A nanobody interface on a bacterial VOC family protein

The surface that the nanobody covers on this bacterial VOC family protein centres on a strand and the loop that follows it, bordered by a helix, another strand and neighbouring loops. It is largely nonpolar, with charged side chains around its rim. The structures and outcomes described here are computed, and none rests on an assay.

Target sequence: MRSFHHMGLPTDERQPGEEYVAETKVYVTDPRAHRYKVEYLRYEPDTPVTGPVRDLPHIAYKVDDFETAMAEGKVLLGPFNPTPGLRVVFVEIDGAVVEFMEFERDSDLPWG

Starting nanobody sequence: EVQLVESGGGLVQAGGSLRLSCVASGIDIGDDSMAWYRQPPGNERDWVATIEDDRLLYADSVKGRFTVSRDNAKNTLYLQMNSLEPEDTATYYCWDGTGFIWGQGTLVTVSS

Structure prediction before any mutation:
């Protein structure tokens, strides 16, 4: 099963409510607070994130078949755990950057 | 100071084998999601393999030929590469997905 979670949108502009993620050197917003589920990402110039994942918008799906979903395209970045209890991977499918998300539990995670 | 240092690259004939090592210092890679990527000359960085606990994941292009493993006592990640092909020519990078840390790379050249 695959359900839409958010659209990630890189930006150079500071956003209300952004929080810093030191490992990826990015300021991110909580997409659940946005009426259209947009996650803004403001990367610092020296971010270790490169290529399409940094440069392009992405669409993210919560999945229960993570390894099958991962195999549907070319892996761009991951798998990795941006927060405990969440595993993600970024994949190129038909020219789009798609994020697949696997949650240990659905109801209480900041992004779930 | 946290570092990942790759070694074991070199020139090898098609059909040959190499074993790459990635020694970590400043962190314990124990349960981290660890991966190998490669960057062919003039191309983007491609995912090769991931080890996460007991899960081993491989790009289709290397399945059956490459094996990722780790030795926690030596704090070292390995990539055994067999049946090498010219298309495997690339700089190979070690990645710690939990800490989001890249190594400096080791060059593998496969001659026909």
């Amino acid at each position: 099963m695959r359900s839409f979670h958010h659209m990630g949108l890189p930006t150079d502009e500071r956003q209300p409510g952004e929080e810093y993620v030191a490992e990826t050197k990015v300021y991110v917003t909580d997409p659940r607070a946005h009426r259209y589920k947009v996650e803004y990402l403001r990367y610092e110039p020296d971010t270790p994130v490169t290529g399409p994942v940094r440069d392009l918008p992405h669409i993210a799906y919560k999945v229960d078949d993570f390894e099958t979903a991962m195999a549907e395209g070319k892996v761009l970045l991951g798998p990795f755990n941006p927060t405990p209890g969440l595993r993600v991977v970024f994949v190129e499918i038909d020219g789009a950057v798609v994020e697949f998300m696997e949650f240990e539990r659905d109801s209480d995670l900041p992004w779930g | 100071e946290v570092q990942l240092v790759e070694s074991g690259g070199g020139l090898v004939q098609a059909g040959g084998s190499l074993r790459l090592s990635c020694v970590a210092s400043g962190i314990d890679i124990g349960d981290d999601s660890m991966a190998w990527y490669r960057q062919p000359p003039g191309n983007e960085r491609d995912w090769v393999a991931t080890i996460e606990d007991d899960r081993l994941l491989y790009a289709d292009s290397v399945k059956g030929r490459f094996t990722v493993s780790r030795d926690n006592a030596k704090n070292t990640l390995y990539l055994q590469m067999n049946s090498l092909e010219p298309e495997d020519t690339a700089t190979y990078y070690c990645w710690d997905g939990t800490g989001f840390i890249w190594g400096q790379g080791t060059l593998v050249t496969v001659s026909s």

Residues are numbered sequentially along each chain, not by an antibody scheme. In the starting model, the binder's Ser33 and Tyr37 hydrogen-bond to the target backbone at Pro79 and Gly78, and its Asp46 forms a salt bridge with target Lys74. CDR2 faces the target's helix and Arg87, while CDR3 lies against its Leu77 and Phe80. Each round mutates the best design so far, called the reference.

The first round introduces R55D/L57I/G97N/F100Y. The binder's Arg55 lies against target Arg87, Leu57 against Glu67 and Met70, and Gly97 grazes Phe80. Its Phe100 nestles among target Glu23, Thr24, Pro48, Val49, Leu77 and Phe80. Together, the mutations are predicted to make the nanobody bind much worse. The variant has no reliable modelled placement, so the loss cannot be traced to any one change.

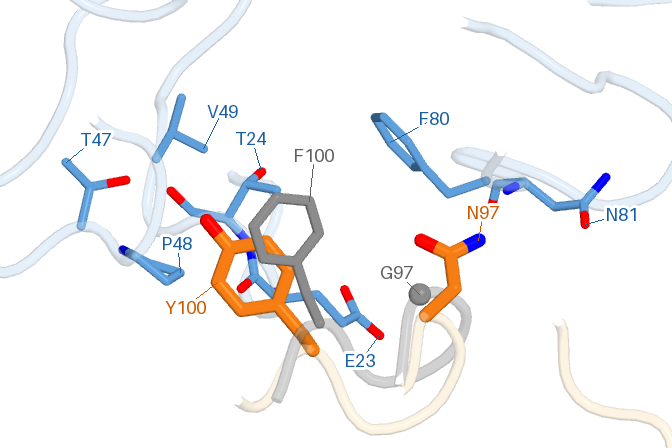
F100Y and G97N, laid onto the reference pose near target Thr24, Pro48, Val49 and Phe80, with old side chains gray, new ones orange and target residues blue. Throughout, dashed lines are the polar contacts of just the one model drawn; the discussion ignores those that don't recur across predictions.

The next round tests F100L alone, replacing the binder's ring in that mostly nonpolar pocket. Predicted binding worsens sharply, again without a dependable pose. Leucine is hydrophobic but smaller and not flat, which suggests that the pocket needs the shape of the ring as well as its nonpolar character.

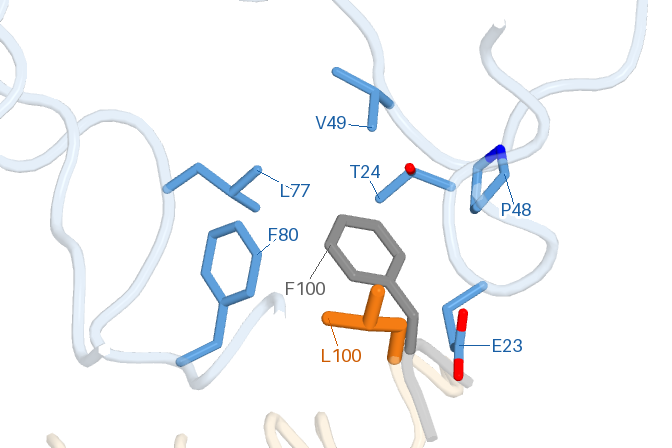
F100L beside target Thr24, Pro48, Val49, Leu77 and Phe80.

R55K alters the CDR2 arginine that presses against the like charge of target Arg87. Set against the reference, the variant's computed affinity comes out ahead. Lys55 remains near Arg87 but no longer rests on it, and forms a salt bridge with target Glu67; elsewhere, binder Trp102 gains a hydrogen bond to the backbone of target Pro48. The slimmer lysine probably finds a better position between the opposing charges. This variant becomes the reference.

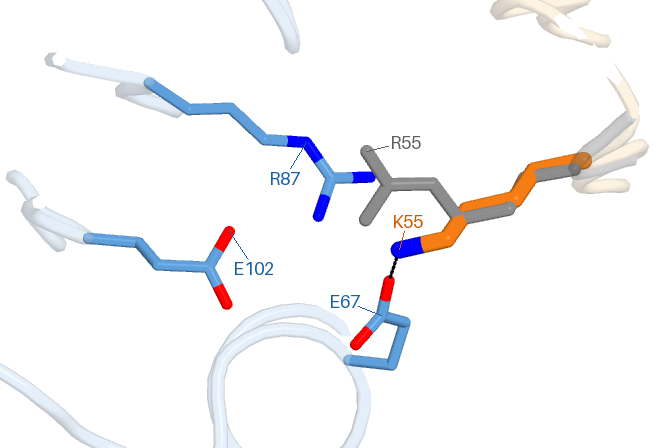
R55K with target Glu67 and Arg87.

G99T adds a side chain to a CDR3 glycine that only brushes target Glu23. According to the model, it likely enhances binding. Thr99 touches Glu23 just as lightly, so the contacts do not explain the gain, although replacing glycine may steady the loop. The mutation is carried forward.

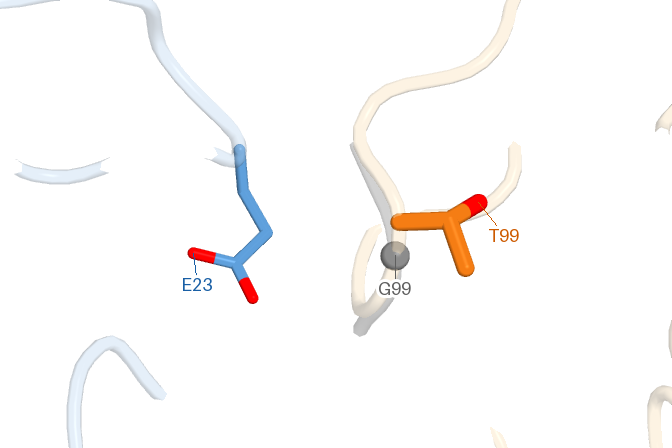
G99T near target Glu23.

The following round combines M34I/E52L/L57Y/T98N. The binder's Met34 has no persistent target contact, and Thr98 grazes target Glu23. Its Glu52 rests on target Pro79 and pairs with Arg87, while Leu57 now lies on Met70 and Pro79. After these mutations, the expected affinity is higher. Leu52 lies against target Pro79, Phe80 and Arg87, and Tyr57 covers Glu67, Met70 and Pro79 while hydrogen-bonding to Glu67 and Arg87. Binder Ser33 also gains contact with Phe80, whereas Ile34 and Asn98 add nothing visible. Fuller packing around Pro79 is a plausible cause, but this round cannot apportion credit. All four mutations enter the reference.

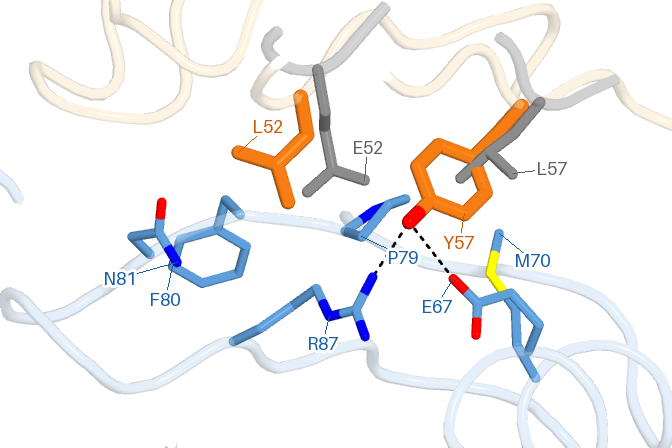
L57Y and E52L with target Glu67, Met70, Pro79, Phe80 and Arg87.

F100T places a small polar residue where the binder's ring contacts target Thr24, Pro48, Val49, Leu77 and Phe80. In the prediction, the nanobody binds far worse. Thr100 hydrogen-bonds to the backbone of target Glu23 and still touches Thr24, but the remaining contacts disappear. The new hydrogen bond apparently cannot pay for an emptied pocket.

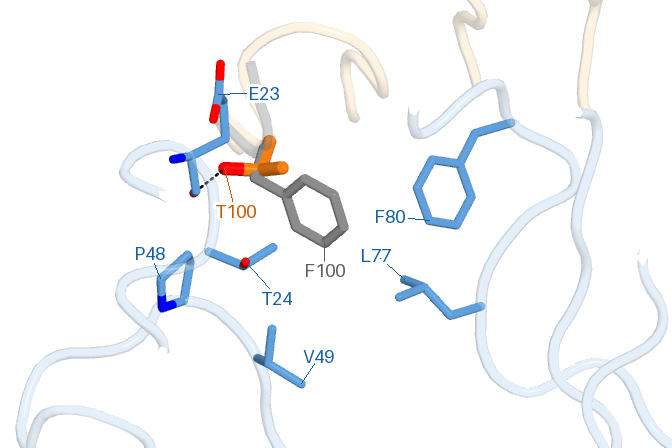
F100T with target Glu23, Thr24, Pro48, Val49, Leu77 and Phe80.

L52Q/Y57E/G97A/N98L changes the two CDR2 residues that cover target Pro79 and reach Arg87, along with CDR3 residues that skim target Phe80 and Glu23. The computed consequence is that binding worsens greatly. Gln52 exchanges its packing for a hydrogen bond to target Asn81, and Glu57 sits against the like charge of target Glu67. Ala97 meets Phe80, and Leu98 stays marginal. Binder Ser33 loses its hold on target Pro79 and Phe80, and Phe100 leaves Val49. Lost packing and charge repulsion probably both contribute.

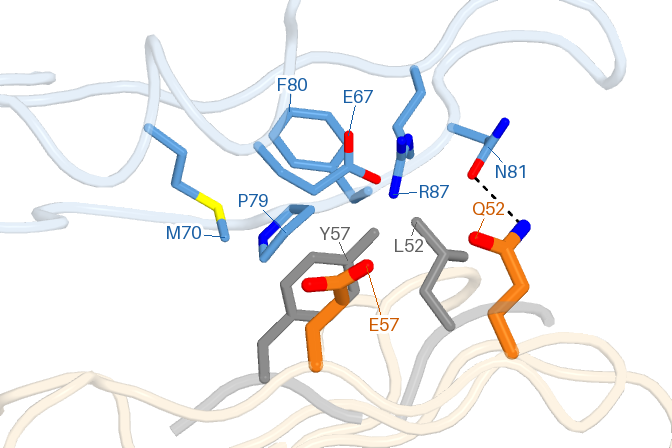
Y57E and L52Q with target Glu67, Met70, Pro79, Asn81 and Arg87.

G97P replaces only the binder glycine that skims target Phe80. Its modelled affinity comes out behind that of the reference. Pro97 makes firmer contact with Phe80, but the binder's Trp95 and Phe100 both lose theirs. The rigid residue may reshape CDR3 or crowd out its more useful aromatic neighbours.

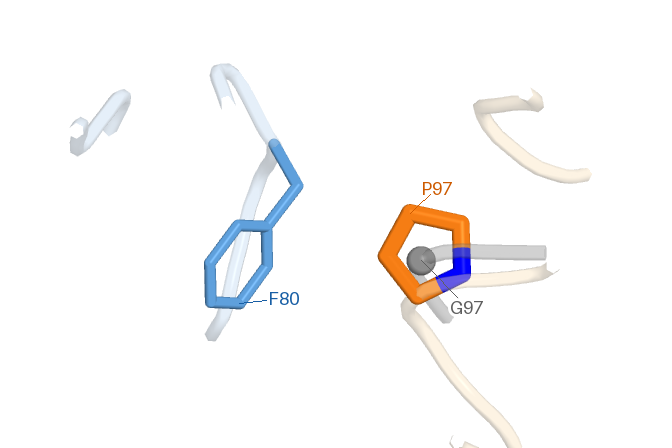
G97P beside target Phe80.

L52E restores the original glutamate where the binder's leucine lies on target Pro79, Phe80 and Arg87. The model indicates that this likely diminishes binding. Glu52 hydrogen-bonds to target Asn81, and both it and binder Asp53 form salt bridges with Arg87. However, its packing on Pro79 and Phe80 is gone, as is the hydrogen bond from binder Tyr57 to Arg87. Nonpolar coverage seems worth more here than charge pairing, perhaps because exposed charges are already well served by water.

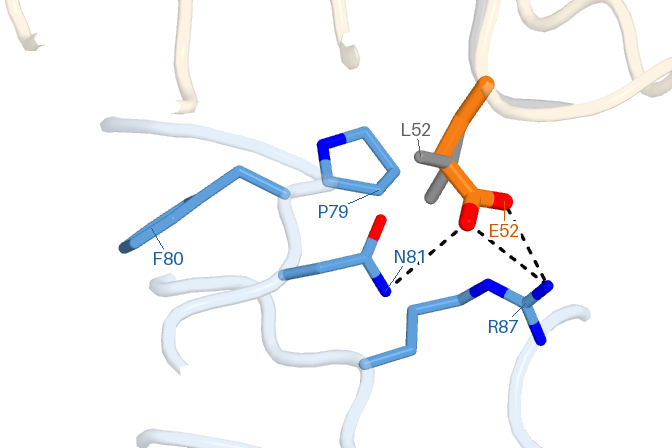
L52E with target Pro79, Phe80, Asn81 and Arg87.

D31E/L52S/G97V/T99E alters the same leucine, together with the binder's Asp31, which has no lasting target contact, and Gly97 and Thr99, which graze target Phe80 and Glu23. Afterwards, predicted affinity is much lower. Ser52 only hydrogen-bonds to target Asn81, Val97 presses on Leu77 and Phe80, and neither new glutamate engages firmly. Hydrogen bonds shift, with binder Tyr37 moving from the backbone of target Gly78 to that of Leu76, Ser33 releasing Pro79, and Tyr57 releasing Glu67. The binder appears to settle differently, and the bonds it gains do not compensate.

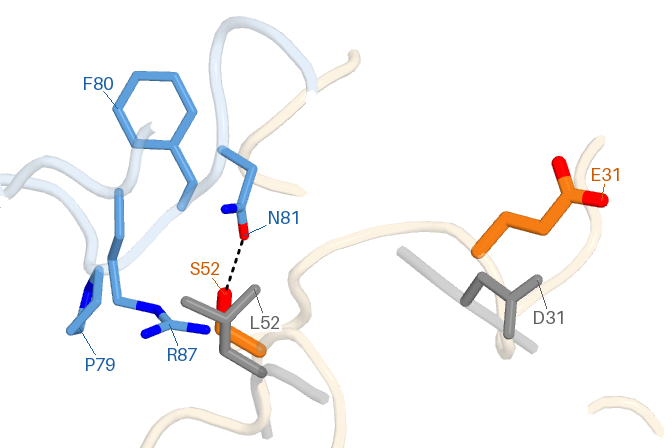
L52S and D31E, shown with target Pro79, Phe80, Asn81 and Arg87.

Y57D/W95F/G97S/N98K replaces the binder tyrosine spanning target Glu67, Met70, Pro79 and Arg87, the tryptophan on target Leu77 and Phe80, and the light contacts at binder positions 97 and 98. The set is expected to make the nanobody bind worse. Asp57 retains only target Met70, and Phe95 only Leu77. Ser97 meets Phe80 and Lys98 stays peripheral, while binder Thr50 and Leu52 gain contacts with target Gly78 and Asn81. The reduced aromatic surface is a likely cause, though no mutation is isolated.

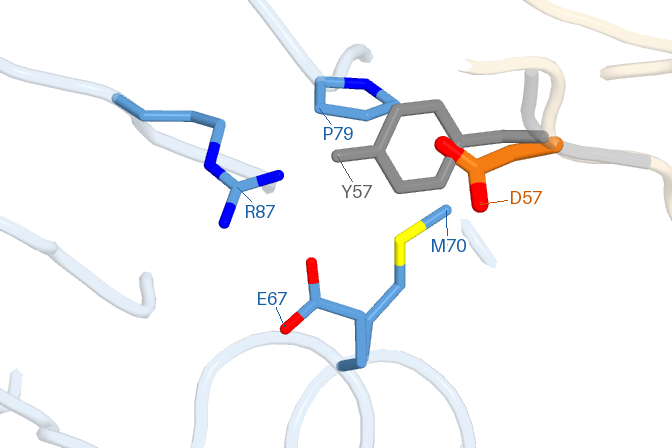
Y57D with target Glu67, Met70, Pro79 and Arg87.

S33W enlarges the CDR1 serine that hydrogen-bonds to the backbone of target Pro79 and touches Phe80. Modelled binding worsens substantially. Trp33 reaches target Pro79, Phe80, Asn81 and Arg87, but the backbone hydrogen bond is lost, and binder Leu52 no longer contacts Pro79, Phe80 or Arg87. The indole seems to take space that the leucine was already using well.

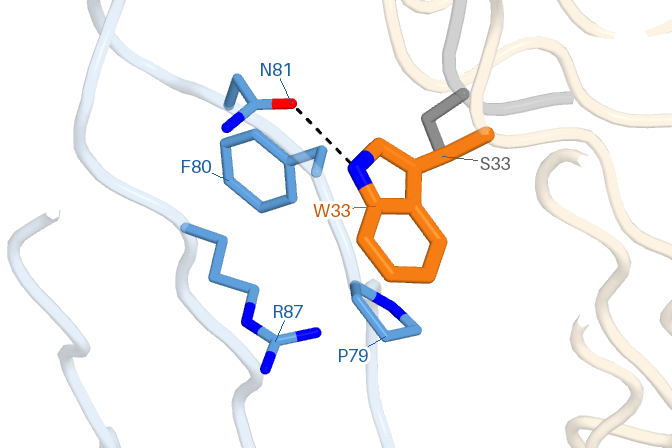
S33W with target Pro79, Phe80, Asn81 and Arg87.

K55N/Y57V/N98H/F100W changes the binder's lysine and tyrosine that engage target Glu67, its asparagine near target Glu23, and its pocket phenylalanine. Predicted affinity comes out far behind the reference. Asn55 replaces the salt bridge with a hydrogen bond, Val57 touches only the target helix at Glu67, Met70 and Ala71, and His98 remains marginal. Trp100 keeps the phenylalanine's partners, but binder Ser33 loses target Pro79 and Phe80, and Leu52 loses Phe80. Either the altered CDR2 or the larger ring could be shifting the binder off that loop.

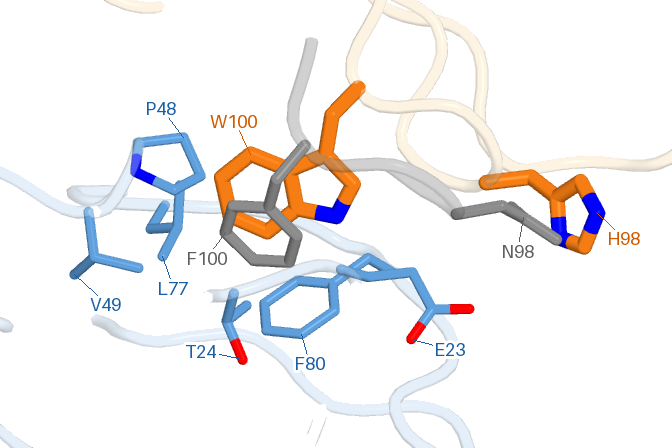
F100W and N98H with target Glu23, Thr24, Pro48, Val49, Leu77 and Phe80.

S33I puts a branched nonpolar residue in place of the binder serine bonded to the backbone of target Pro79. By the model's account, it likely diminishes binding severely. Ile33 lies on Pro79 and Phe80 without the hydrogen bond, while binder Leu52 loses Phe80 and Tyr57 loses Pro79. Taken with the tryptophan, this suggests a tight site suited to a small hydrogen-bond donor.

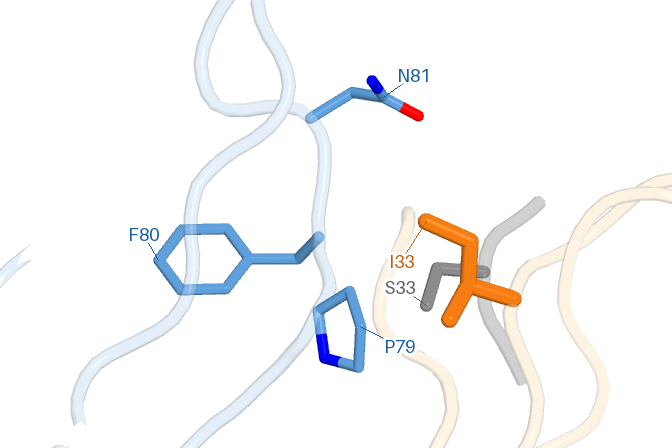
S33I with target Pro79, Phe80 and Asn81.

Y57F removes the binder hydroxyl that hydrogen-bonds to target Glu67 and Arg87. After this mutation, computed affinity is about the same. Phe57 lacks those bonds but still covers target Glu67, Met70 and Pro79, so the ring probably supplies most of this position's value. The reference keeps its tyrosine.

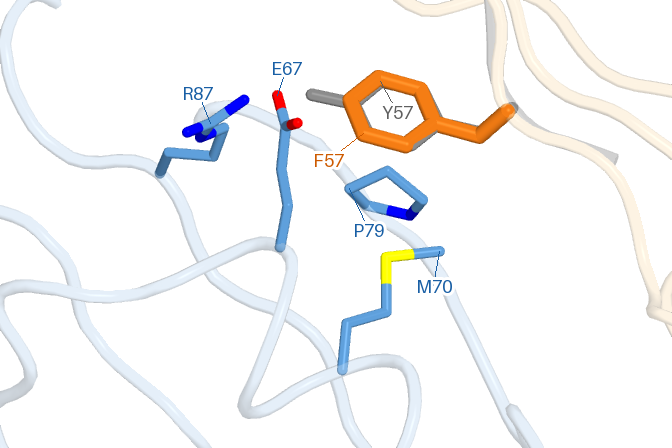
Y57F with target Glu67, Met70, Pro79 and Arg87.

S33G/T50K/G97I/F100W alters the binder's serine and threonine on target Pro79, its glycine beside target Phe80, and its pocket phenylalanine. The combination is predicted to make the nanobody bind far worse. No trustworthy pose emerges, so the cause is unresolved, although losing the serine hydroxyl and adding bulk at close contacts could each be costly.

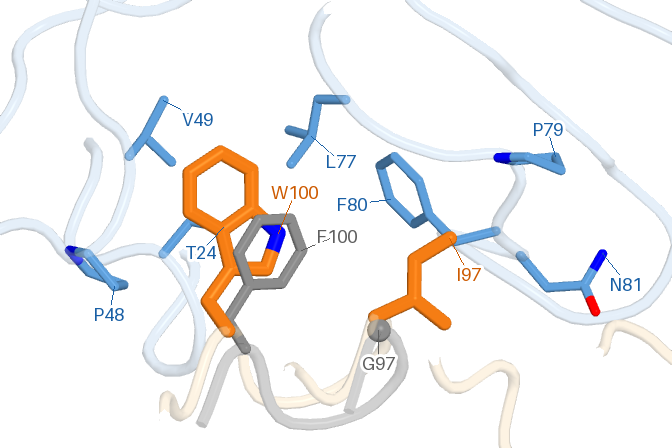
F100W and G97I, laid onto the reference pose near target Pro48, Val49, Leu77 and Phe80.

The best design overall is therefore the reference carrying M34I/E52L/R55K/L57Y/T98N/G99T. Its interface is modelled with confidence, and it is predicted to bind far better than the starting nanobody.

Final sequence: EVQLVESGGGLVQAGGSLRLSCVASGIDIGDDSIAWYRQPPGNERDWVATILDDKLYYADSVKGRFTVSRDNAKNTLYLQMNSLEPEDTATYYCWDGNTFIWGQGTLVTVSS

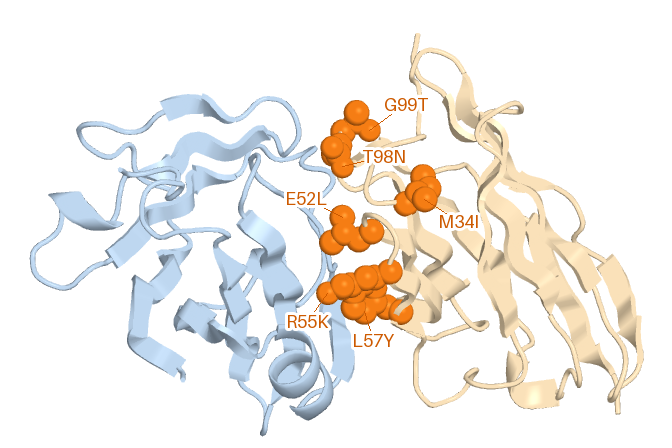
The final complex, with the target pale blue, the binder pale orange and side chains that differ from the start as orange spheres.

The predictions favor a binder that closely covers the target's Leu77, Pro79 and Phe80 while hydrogen-bonding to the adjoining backbone. On the binder, this means phenylalanine at 100, small polar serine at 33, nonpolar leucine at 52, and an aromatic ring at 57, with its hydroxyl optional. Lysine is preferred to arginine at 55, where it pairs with target Glu67, and threonine to glycine at 99, for reasons the contacts leave open. The binder's Tyr37, Asp46, Trp47, Thr50 and Trp95 complete the interface, though none is tested alone.

The predictions disfavor smaller side chains at 100, bulk at 33, proline at 97, and trading the packing at 52 for polar contacts. Larger rings at 100, acidic residues at 57 and other replacements of Gly97 appear only in unsuccessful combinations, so they are suspect but not individually excluded. On this surface, a new contact is not expected to help when it displaces the packing already in place around target Pro79 and Phe80.